# Mutating a minibinder against a bacterial NUDIX protein

Let's begin with the surface our binder covers. The target, a bacterial NUDIX domain-containing protein, presents an exposed strand edge and, beside it, a patch of tryptophans and aliphatic side chains bordered by lysines and arginines. The binder, 86 residues long, lays its second strand along that edge and its second helix across the patch.

Here is the target: MLRPIDIIDKHNRPTGEKSDPNDANLRGLWHRGAHVILFTPSGRILIQKRSHTAFRHPDKIDIGAGGFVDSGETPQRTAIREVFEETGILLSADDLIFLGTSKYNHRWRAGSIFKTSRSIVYTFAARLPKEDYKLAPQEDEVAWVGFIPLKSAWWLIRRHYIKSLGWLLPTYAYYRKALKQTAKFIRD

And here is the starting binder: MEINKELSKEELASHLKEYGVSESDINFTLSLMDLFEEEQKLAKTPQKDEYNAFYREGNIDVTIKFEVENGELKIKSLKIEKRKKK

Predicted structure:
Amino acid sequence: MLRPIDIIDKHNRPTGEKSDPNDANLRGLWHRGAHVILFTPSGRILIQKRSHTAFRHPDKIDIGAGGFVDSGETPQRTAIREVFEETGILLSADDLIFLGTSKYNHRWRAGSIFKTSRSIVYTFAARLPKEDYKLAPQEDEVAWVGFIPLKSAWWLIRRHYIKSLGWLLPTYAYYRKALKQTAKFIRD
Amino acid sequence: MEINKELSKEELASHLKEYGVSESDINFTLSLMDLFEEEQKLAKTPQKDEYNAFYREGNIDVTIKFEVENGELKIKSLKIEKRKKK
């Protein structure tokens, strides 16, 4: 079931229109997204492999978790909700560190059609209080979850075209910036 | 099922296959292990890194803990839990 989202202009201003994520991606409508980079006290970073049935970017690898900001939801609440849905980890608002926004404008082939995602992505880091979690991803969203050292996350970004891996965000620049920003808080 | 002693990749794959884990998920895990081994061999300094992975497939939950120490993979534990389906 797709929850409704608010449509914005390219300057992050609401237009008053609501849509669903599939329609927004078919029409290339601007909307808001949230993305969270999760780290443990020792600096291990959450990575995931998306389910084959995931709405966006099935079978792709992502660092962190995220999704569409639902109508009536703040990006912070979306961050908490998406992390729980995709990993089973429950965050509080105090766990989140806002890193900034980025424009995401990407076209991809989904079977026989093209889709265009145009979003202003709110990026967060999440400070996890523990090293180990009993993970419980929803099976129709995420197939695999793991925690890897920060340096291994850097290694994955640098080697993003290994045989079995495809990246959710095909731009090295986004992940590089997000990890660099997150790294500042790991030492604290 | 729970194993808390060192496993080979072959032993890990065998246990996962026995419990019905797909070849795709097994191969993904083994590929990450290979990639992280390569990372340490290229780093040329002594180090130990710890990793854990979880996946959920059907009614099976799998937890794996492994290390790469001085360029050598060590699979430390495997836990496979069955959930009741509804």
């Amino acid at each position: 079931m797709l929850r409704p989202i608010d449509i914005i202009d390219k300057h992050n201003r609401p237009t008053g229109e609501k849509s669903d994520p599939n329609d927004a991606n078919l029409r290339g409508l601007w909307h808001r997204g949230a993305h969270v980079i999760l780290f443990t006290p020792s600096g291990r970073i959450l990575i995931q492999k998306r389910s084959h049935t995931a709405f966006r970017h099935p079978d792709k690898i992502d660092i962190g978790a995220g999704g569409f900001v639902d109508s009536g939801e703040t990006p912070q609440r979306t961050a908490i909700r998406e992390v729980f849905e995709e990993t089973g980890i429950l965050l509080s608002a105090d766990d989140l560190i806002f890193l900034g926004t980025s424009k995401y404008n990407h076209r991809w082939r989904a079977g026989s059609i093209f889709k265009t995602s145009r979003s202003i992505v709110y990026t967060f880091a999440a400070r996890l209080p523990k090293e180990d979690y009993k993970l419980a991803p929803q099976e129709d969203e995420v197939a695999w979850v793991g925690f890897i050292p920060l340096k291994s996350a850097w290694w994955l970004i640098r080697r993003h075209y290994i045989k079995s891996l495809g990246w959710l965000l095909p731009t090295y620049a986004y992940y590089r910036k997000a990890l660099k920003q997150t790294a500042k808080f790991i030492r604290d | 099922m729970e194993i808390n002693k060192e496993l080979s990749k072959e032993e890990l794959a065998s246990h996962l296959k026995e419990y019905g884990v797909s070849e795709s998920d097994i191969n993904f895990t083994l590929s990450l292990m290979d990639l992280f081994e390569e990372e340490q061999k290229l780093a040329k300094t002594p180090q130990k890194d710890e990793y854990n992975a979880f996946y959920r497939e059907g009614n099976i939950d799998v937890t794996i803990k492994f290390e790469v120490e001085n360029g050598e993979l060590k699979i430390k534990s495997l836990k496979i839990e069955k959930r009741k389906k509804k």

Every structure and every change in binding we discuss comes from a computer's assessment of predicted interfaces, with nothing measured. Mutations are always in the binder, and each mutant is built on and compared with the incumbent, the best design so far.

## F28Y, L35I and E50V

Together, these mutations are predicted to be severely damaging. On the helix, F28 lies against the target's K49, I61, W144 and L165; tyrosine keeps only K49 and L165. Isoleucine at 35 loses a backbone hydrogen bond to the target's W155, while strand position 50 stays peripheral. The helix seems less well seated, but we can't single out a culprit.

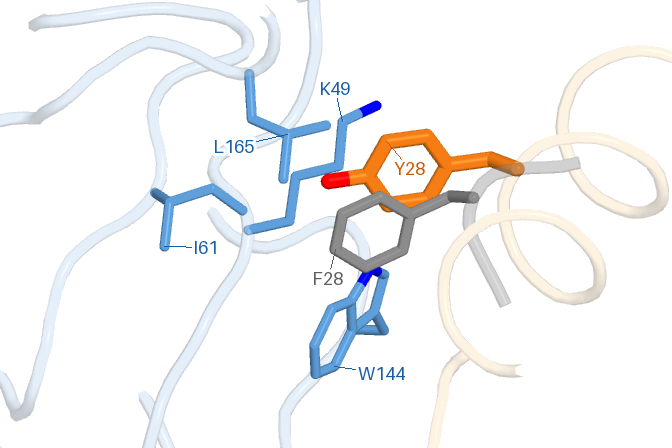
F28Y near the target's K49, I61, W144 and L165, with the old side chain gray, the new one orange and target residues blue. Here and below, any dashes link polar atoms that lie close in one sampled model; the text counts only contacts that most of the models share.

## E39Q

This small change to the helix is predicted to be damaging. E39 forms a salt bridge with the target's K151, hydrogen-bonds to S152 and rests against W155. Glutamine holds on to S152 and W155, but trades the salt bridge for a hydrogen bond to K151's backbone. Perhaps a neutral amide suits this lysine's neighborhood less well than a negative charge does.

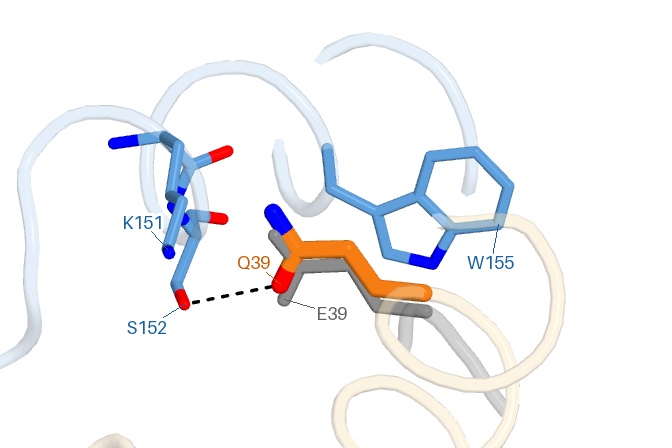
E39Q beside the target's K151, S152 and W155.

## E50K, A53L and F54V

The model predicts this trio of strand mutations to be advantageous, and it becomes the incumbent. Leucine at 53 offers the target's W144 more hydrophobic surface than alanine does. Valine, a natural strand former, keeps phenylalanine's contacts with the target's L135 and P137, along with the backbone pairing to V145. Position 50 still only grazes the target, and the binder's L35 now reaches target R159. A better-fitting strand is plausible, though the credit belongs to the set.

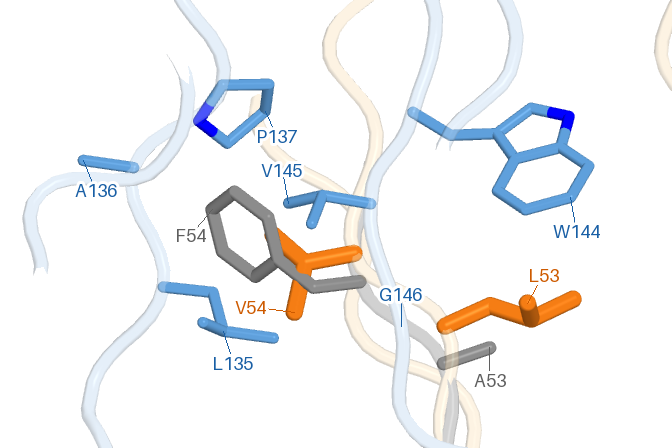
F54V and A53L with the target's L135, P137, W144 and V145.

## L32K, L42I and Y51W

Here the prediction is severe damage, and the model cannot place the binder reliably. In the incumbent, the helix's L32 sits against the target's W144 and W167, and L42 against W155. On the strand, Y51 covers the target's I148 and P149 and hydrogen-bonds to S152. Putting a charge among tryptophans could be costly, as could losing the tyrosine hydroxyl.

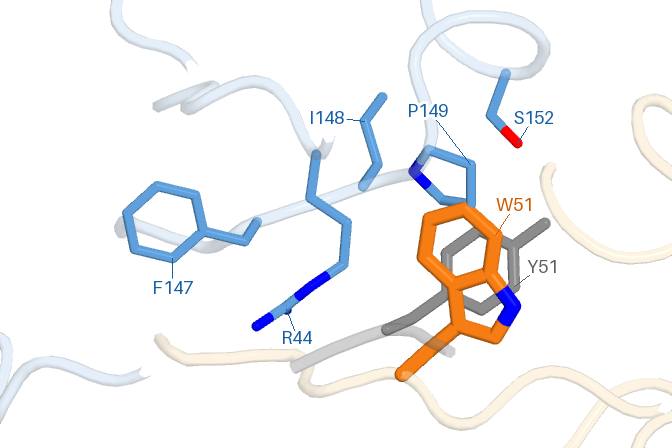
Y51W, overlaid on the incumbent's pose, near the target's I148, P149 and S152.

## E38V, E39Q and V54Y

This combination, too, is predicted to be heavily damaging. The helix's E38 touches the target's W155 and forms a salt bridge with R159; valine does neither. Glutamine at 39 loses contact with target K151, and tyrosine at 54 keeps the strand pairing but gives up target P137. Elsewhere, the binder's N52 switches its hydrogen bond from target R44 to D132, and L35 loses its hydrogen bond to W155 and its contact with R159. Removing neighboring acids from a positively charged region may be part of the cost.

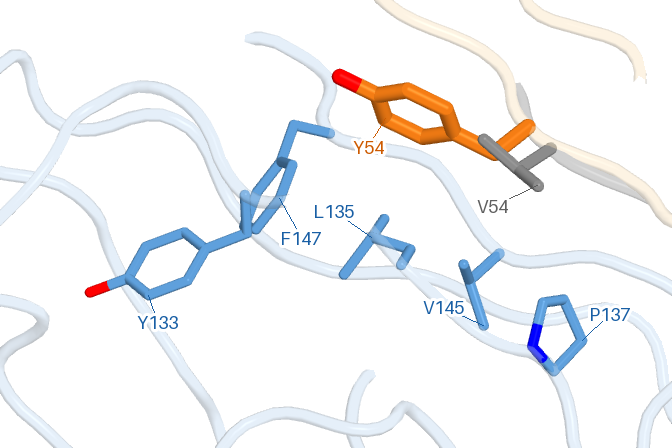
V54Y with the target's L135, P137 and V145.

## E39Q on the current incumbent

Taken alone in this background, E39Q is again predicted to be damaging. Glutamine still hydrogen-bonds to the target's S152 and touches K151 and W155, but fits less closely against S152, and the binder's N52 loses a hydrogen bond to the backbone of target F147. Notice that this incumbent's E39 has no salt bridge to lose. If charge is the reason, it probably acts through broader attraction to the nearby basic residues.

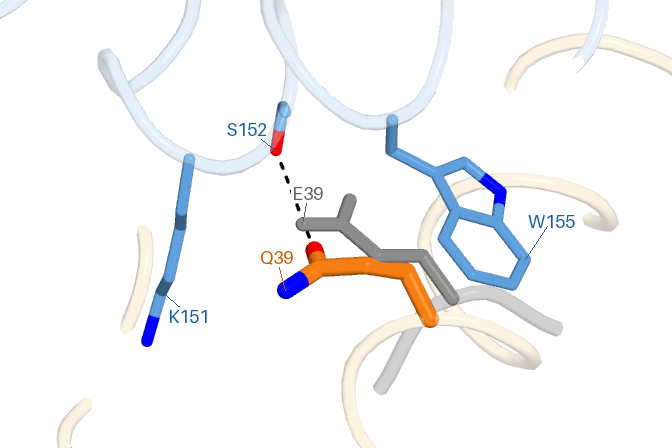
E39Q in the current background, with the target's K151, S152 and W155.

## F28M, E39V and K50M

Severe damage is predicted for this mutant, which finds no dependable placement. Methionine replaces the flat ring that meets the target's K49, I61, W144 and W167, and valine cannot make E39's hydrogen bond to target S152. Position 50 has little contact to lose, so the helix mutations are the likelier cause.

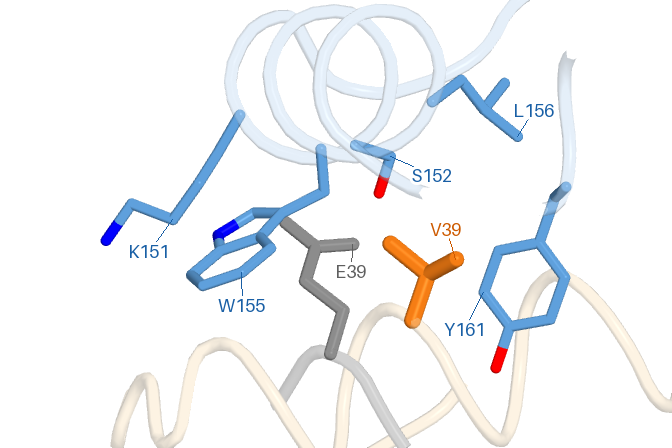
E39V near the target's K151, S152 and W155.

## E38N, D49V and N52I

These three are predicted to be very damaging, and the binder's position becomes uncertain. In the incumbent, E38 pairs with the target's R159; on the strand, D49 pairs with target K151 and N52 hydrogen-bonds to target R44. The replacements remove both negative charges and the amide at 52, so lost polar contacts are a reasonable guess, though we can't say which matter.

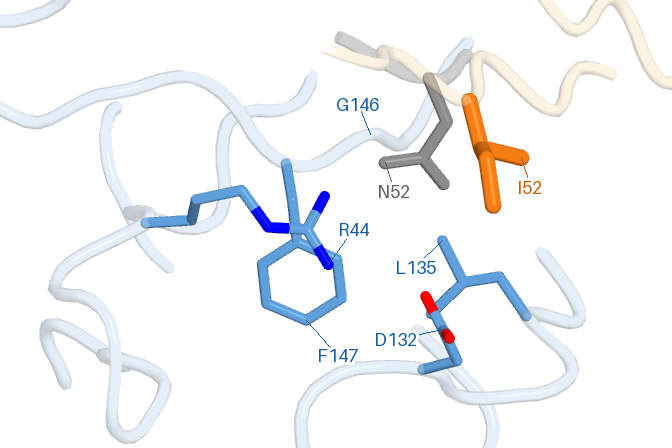
N52I with the target's R44, D132 and F147.

## F28Y, F36Y and K86R

Although each mutation looks conservative, the set is predicted to be severely damaging, with no trustworthy complex. K86, at the binder's tail, has no lasting contact with the target. F28 and F36 both occupy largely hydrophobic sites, the latter against the target's I148, S152 and L156. An added hydroxyl may find neither room nor a good partner there.

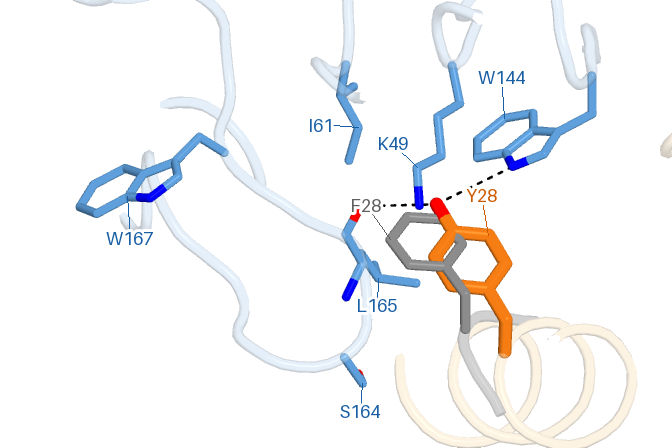
F28Y among the target's K49, I61, W144 and W167.

## L32W

This single mutation is predicted to be severely damaging. Leucine fits against the target's W144 and W167, whereas with tryptophan the model settles on no convincing arrangement. The likely lesson is that being hydrophobic isn't enough: the side chain must also fit the space.

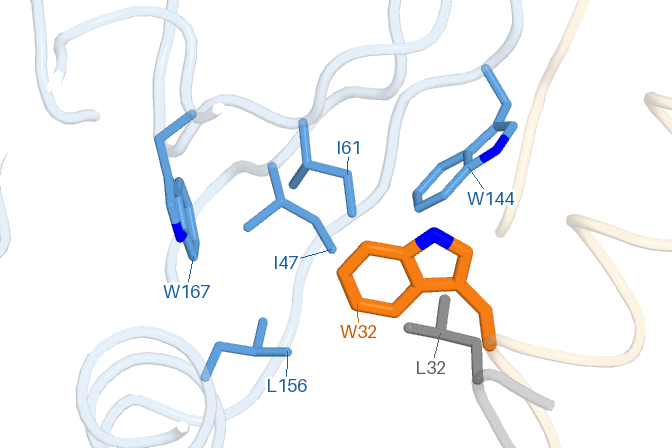
L32W near the target's I61, W144 and W167.

## F28W, L32W and L35W

For three tryptophans along the helix, the prediction is again heavy damage and no reliable docking. The original residues form a continuous stripe against the target's W144, W155 and W167, and enlarging them all may overcrowd it. Since L32W is so costly alone, we learn little about the other two.

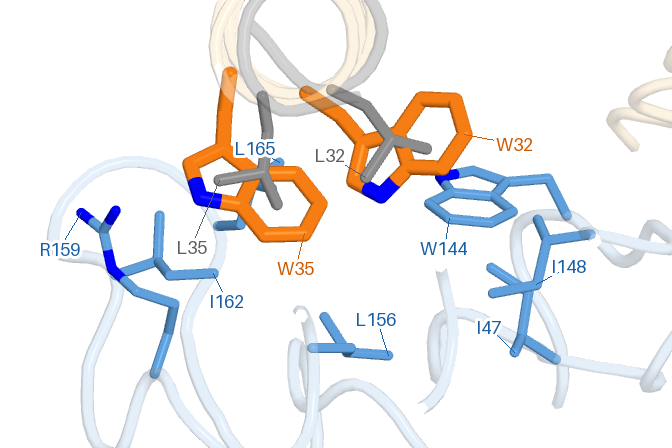
L35W and L32W with the target's W144, L156, R159 and L165.

## L35W

By itself, L35W is predicted to be strongly damaging. Leucine touches the target's W155, R159 and W167, and makes a backbone hydrogen bond to W155. Tryptophan still touches W155 and reaches I162 and L165, but the hydrogen bond and the other contacts disappear. Its bulk presumably disturbs the seating of the helix.

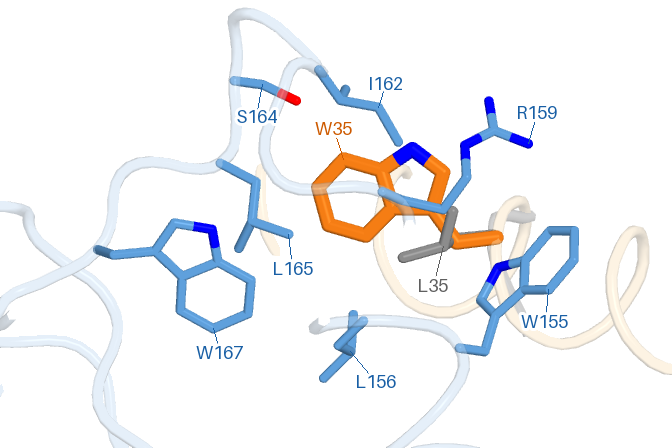
L35W among the target's W155, R159, I162, L165 and W167.

## F36N

A small polar residue here is predicted to be damaging. Phenylalanine covers the target's I148, S152 and L156, while asparagine only brushes S152. The effect spreads along the helix: F28 loses target K49, L32 loses W144, and L35 loses its hydrogen bond to W155. The binder's Q47 gains a hydrogen bond to target K151, apparently too little to compensate. F36 seems to steady its neighbors.

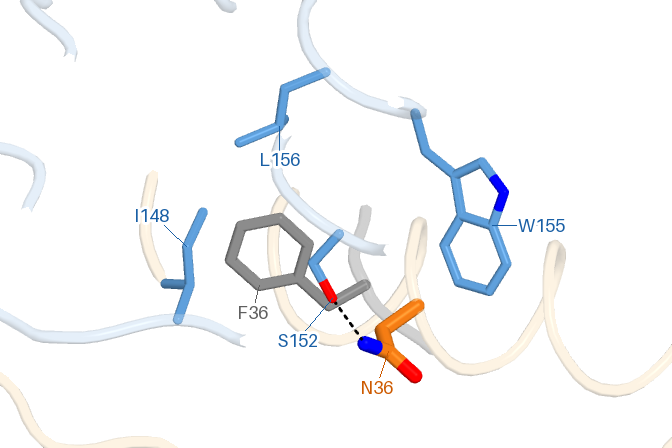
F36N with the target's I148, S152 and L156.

## K50E

Reversing this charge is predicted to be tolerated, with essentially no change, so the incumbent keeps K50. Either side chain only skims the target around R44, F147 and P149. Because this restores the starting residue, it suggests that the earlier gain came from A53L, F54V or both.

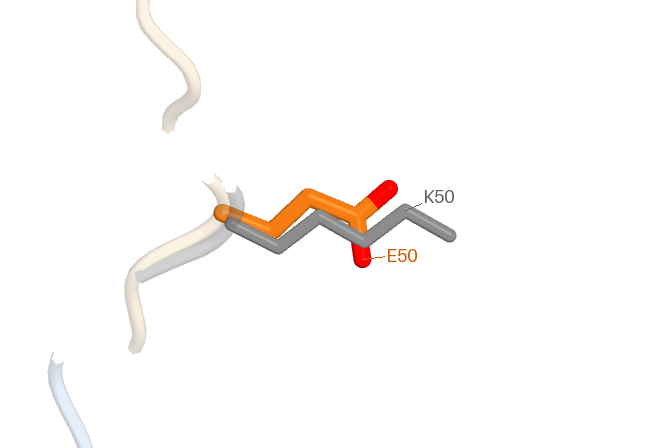
K50E, with no target residue near enough to be drawn.

## D25E

Lengthening this acid on the helix is predicted to be advantageous, and we have a new incumbent. In the previous one, D25 hardly reaches the target's K49, although it forms a salt bridge there in the starting design. Glutamate both lies against the lysine and pairs with its charge. The extra methylene probably makes that pairing easier to achieve.

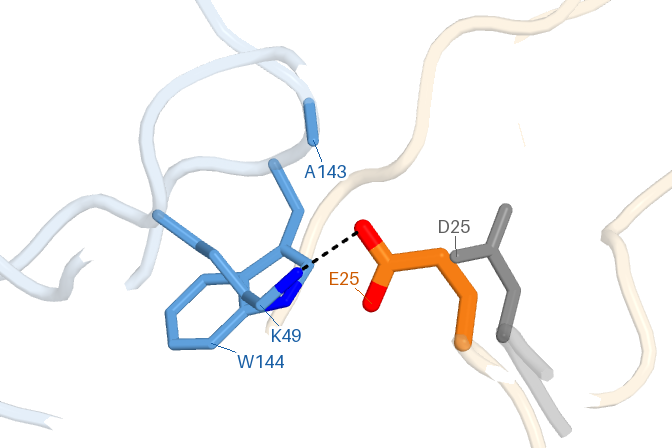
D25E near the target's K49, A143 and W144.

## E25D, D49I and N52H

This set is predicted to be severely damaging, leaving the binding mode unresolved. It shortens the acid we just lengthened, removes the salt bridge between binder D49 and target K151, and replaces the asparagine that hydrogen-bonds to target R44. Earlier designs dock well with D25, so that reversal is unlikely to explain everything.

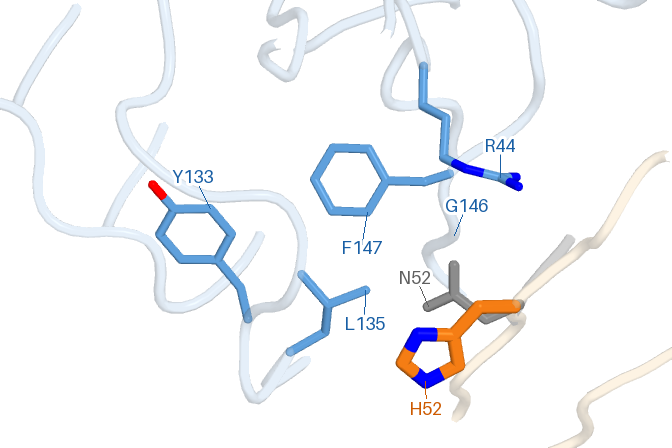
N52H with the target's R44, L135 and F147.

## N52E

The model predicts that glutamate is tolerated here, with no real change, and the incumbent stays. The hydrogen bond to the target's R44 goes, and the new charge sits near the like-charged target D132, yet the backbone pairing with F147 survives. That pairing may matter more than the side chain. This also casts suspicion on the loss of binder D49 in the earlier mutants that changed 52, although it is never tested alone.

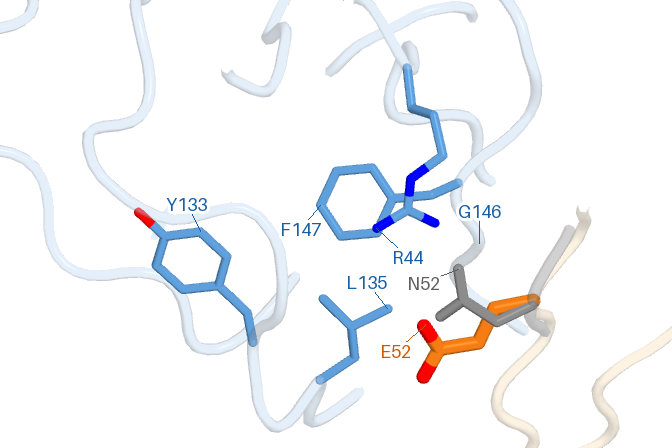
N52E with the target's R44, L135 and F147.

## E25W, L53D and R56F

These mutations are predicted to be severely damaging, and the binder adopts a different pose. Tryptophan at 25 loses the salt bridge to target K49 and finds no stable partner. Position 53, now charged, leaves the target's W144 for P149. On the same strand, R56 touches the target's A136 and P137 and hydrogen-bonds to P137's backbone; phenylalanine ends up by R44 and E131. The strand seems to have lost its original alignment, with no single mutation clearly responsible.

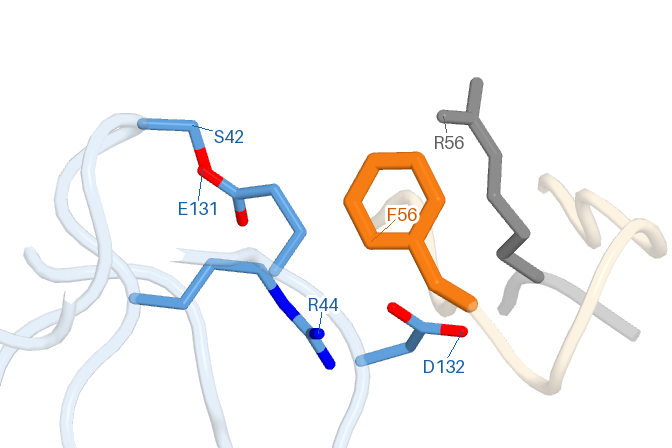
R56F, with the two designs superimposed, near the target's R44, E131 and D132.

## The resulting design

Our best design carries D25E, E50K, A53L and F54V. It is predicted to be strongly advantageous relative to the start, and its interface is modelled with confidence.

Here is its sequence: MEINKELSKEELASHLKEYGVSESEINFTLSLMDLFEEEQKLAKTPQKDKYNLVYREGNIDVTIKFEVENGELKIKSLKIEKRKKK

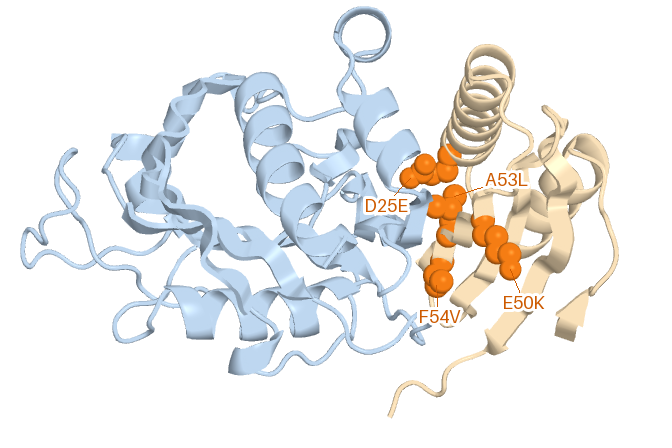
The whole complex, with the target pale blue, the binder pale orange and side chains that differ from the start as orange spheres.

## What this target wants

So what do the predictions favor? First, a helix with a closely fitted hydrophobic face: phenylalanine at 28 and 36 and leucine at 32 and 35, covering the target's I61, W144, I148, W155, L156 and W167. Avoid tryptophan at 32 or 35 and asparagine at 36. Tyrosine at 28 or 36 and lysine at 32 look risky, though they appear only in combinations.

Second, they favor a strand whose backbone pairs with the target's F147 and V145 through positions 52 and 54. Leucine at 53 and valine at 54 suit it together, flanked in the model by Y51 against target I148 and P149, and R56 against the loop at P137. Position 50 accepts either charge, and 52 accepts asparagine or glutamate.

Finally, they favor acids facing the target's lysines: glutamate rather than aspartate at 25 to reach K49, glutamate rather than glutamine at 39 and, less certainly, aspartate at binder position 49 beside K151. Keep those charges at the rim, and avoid crowding the hydrophobic center.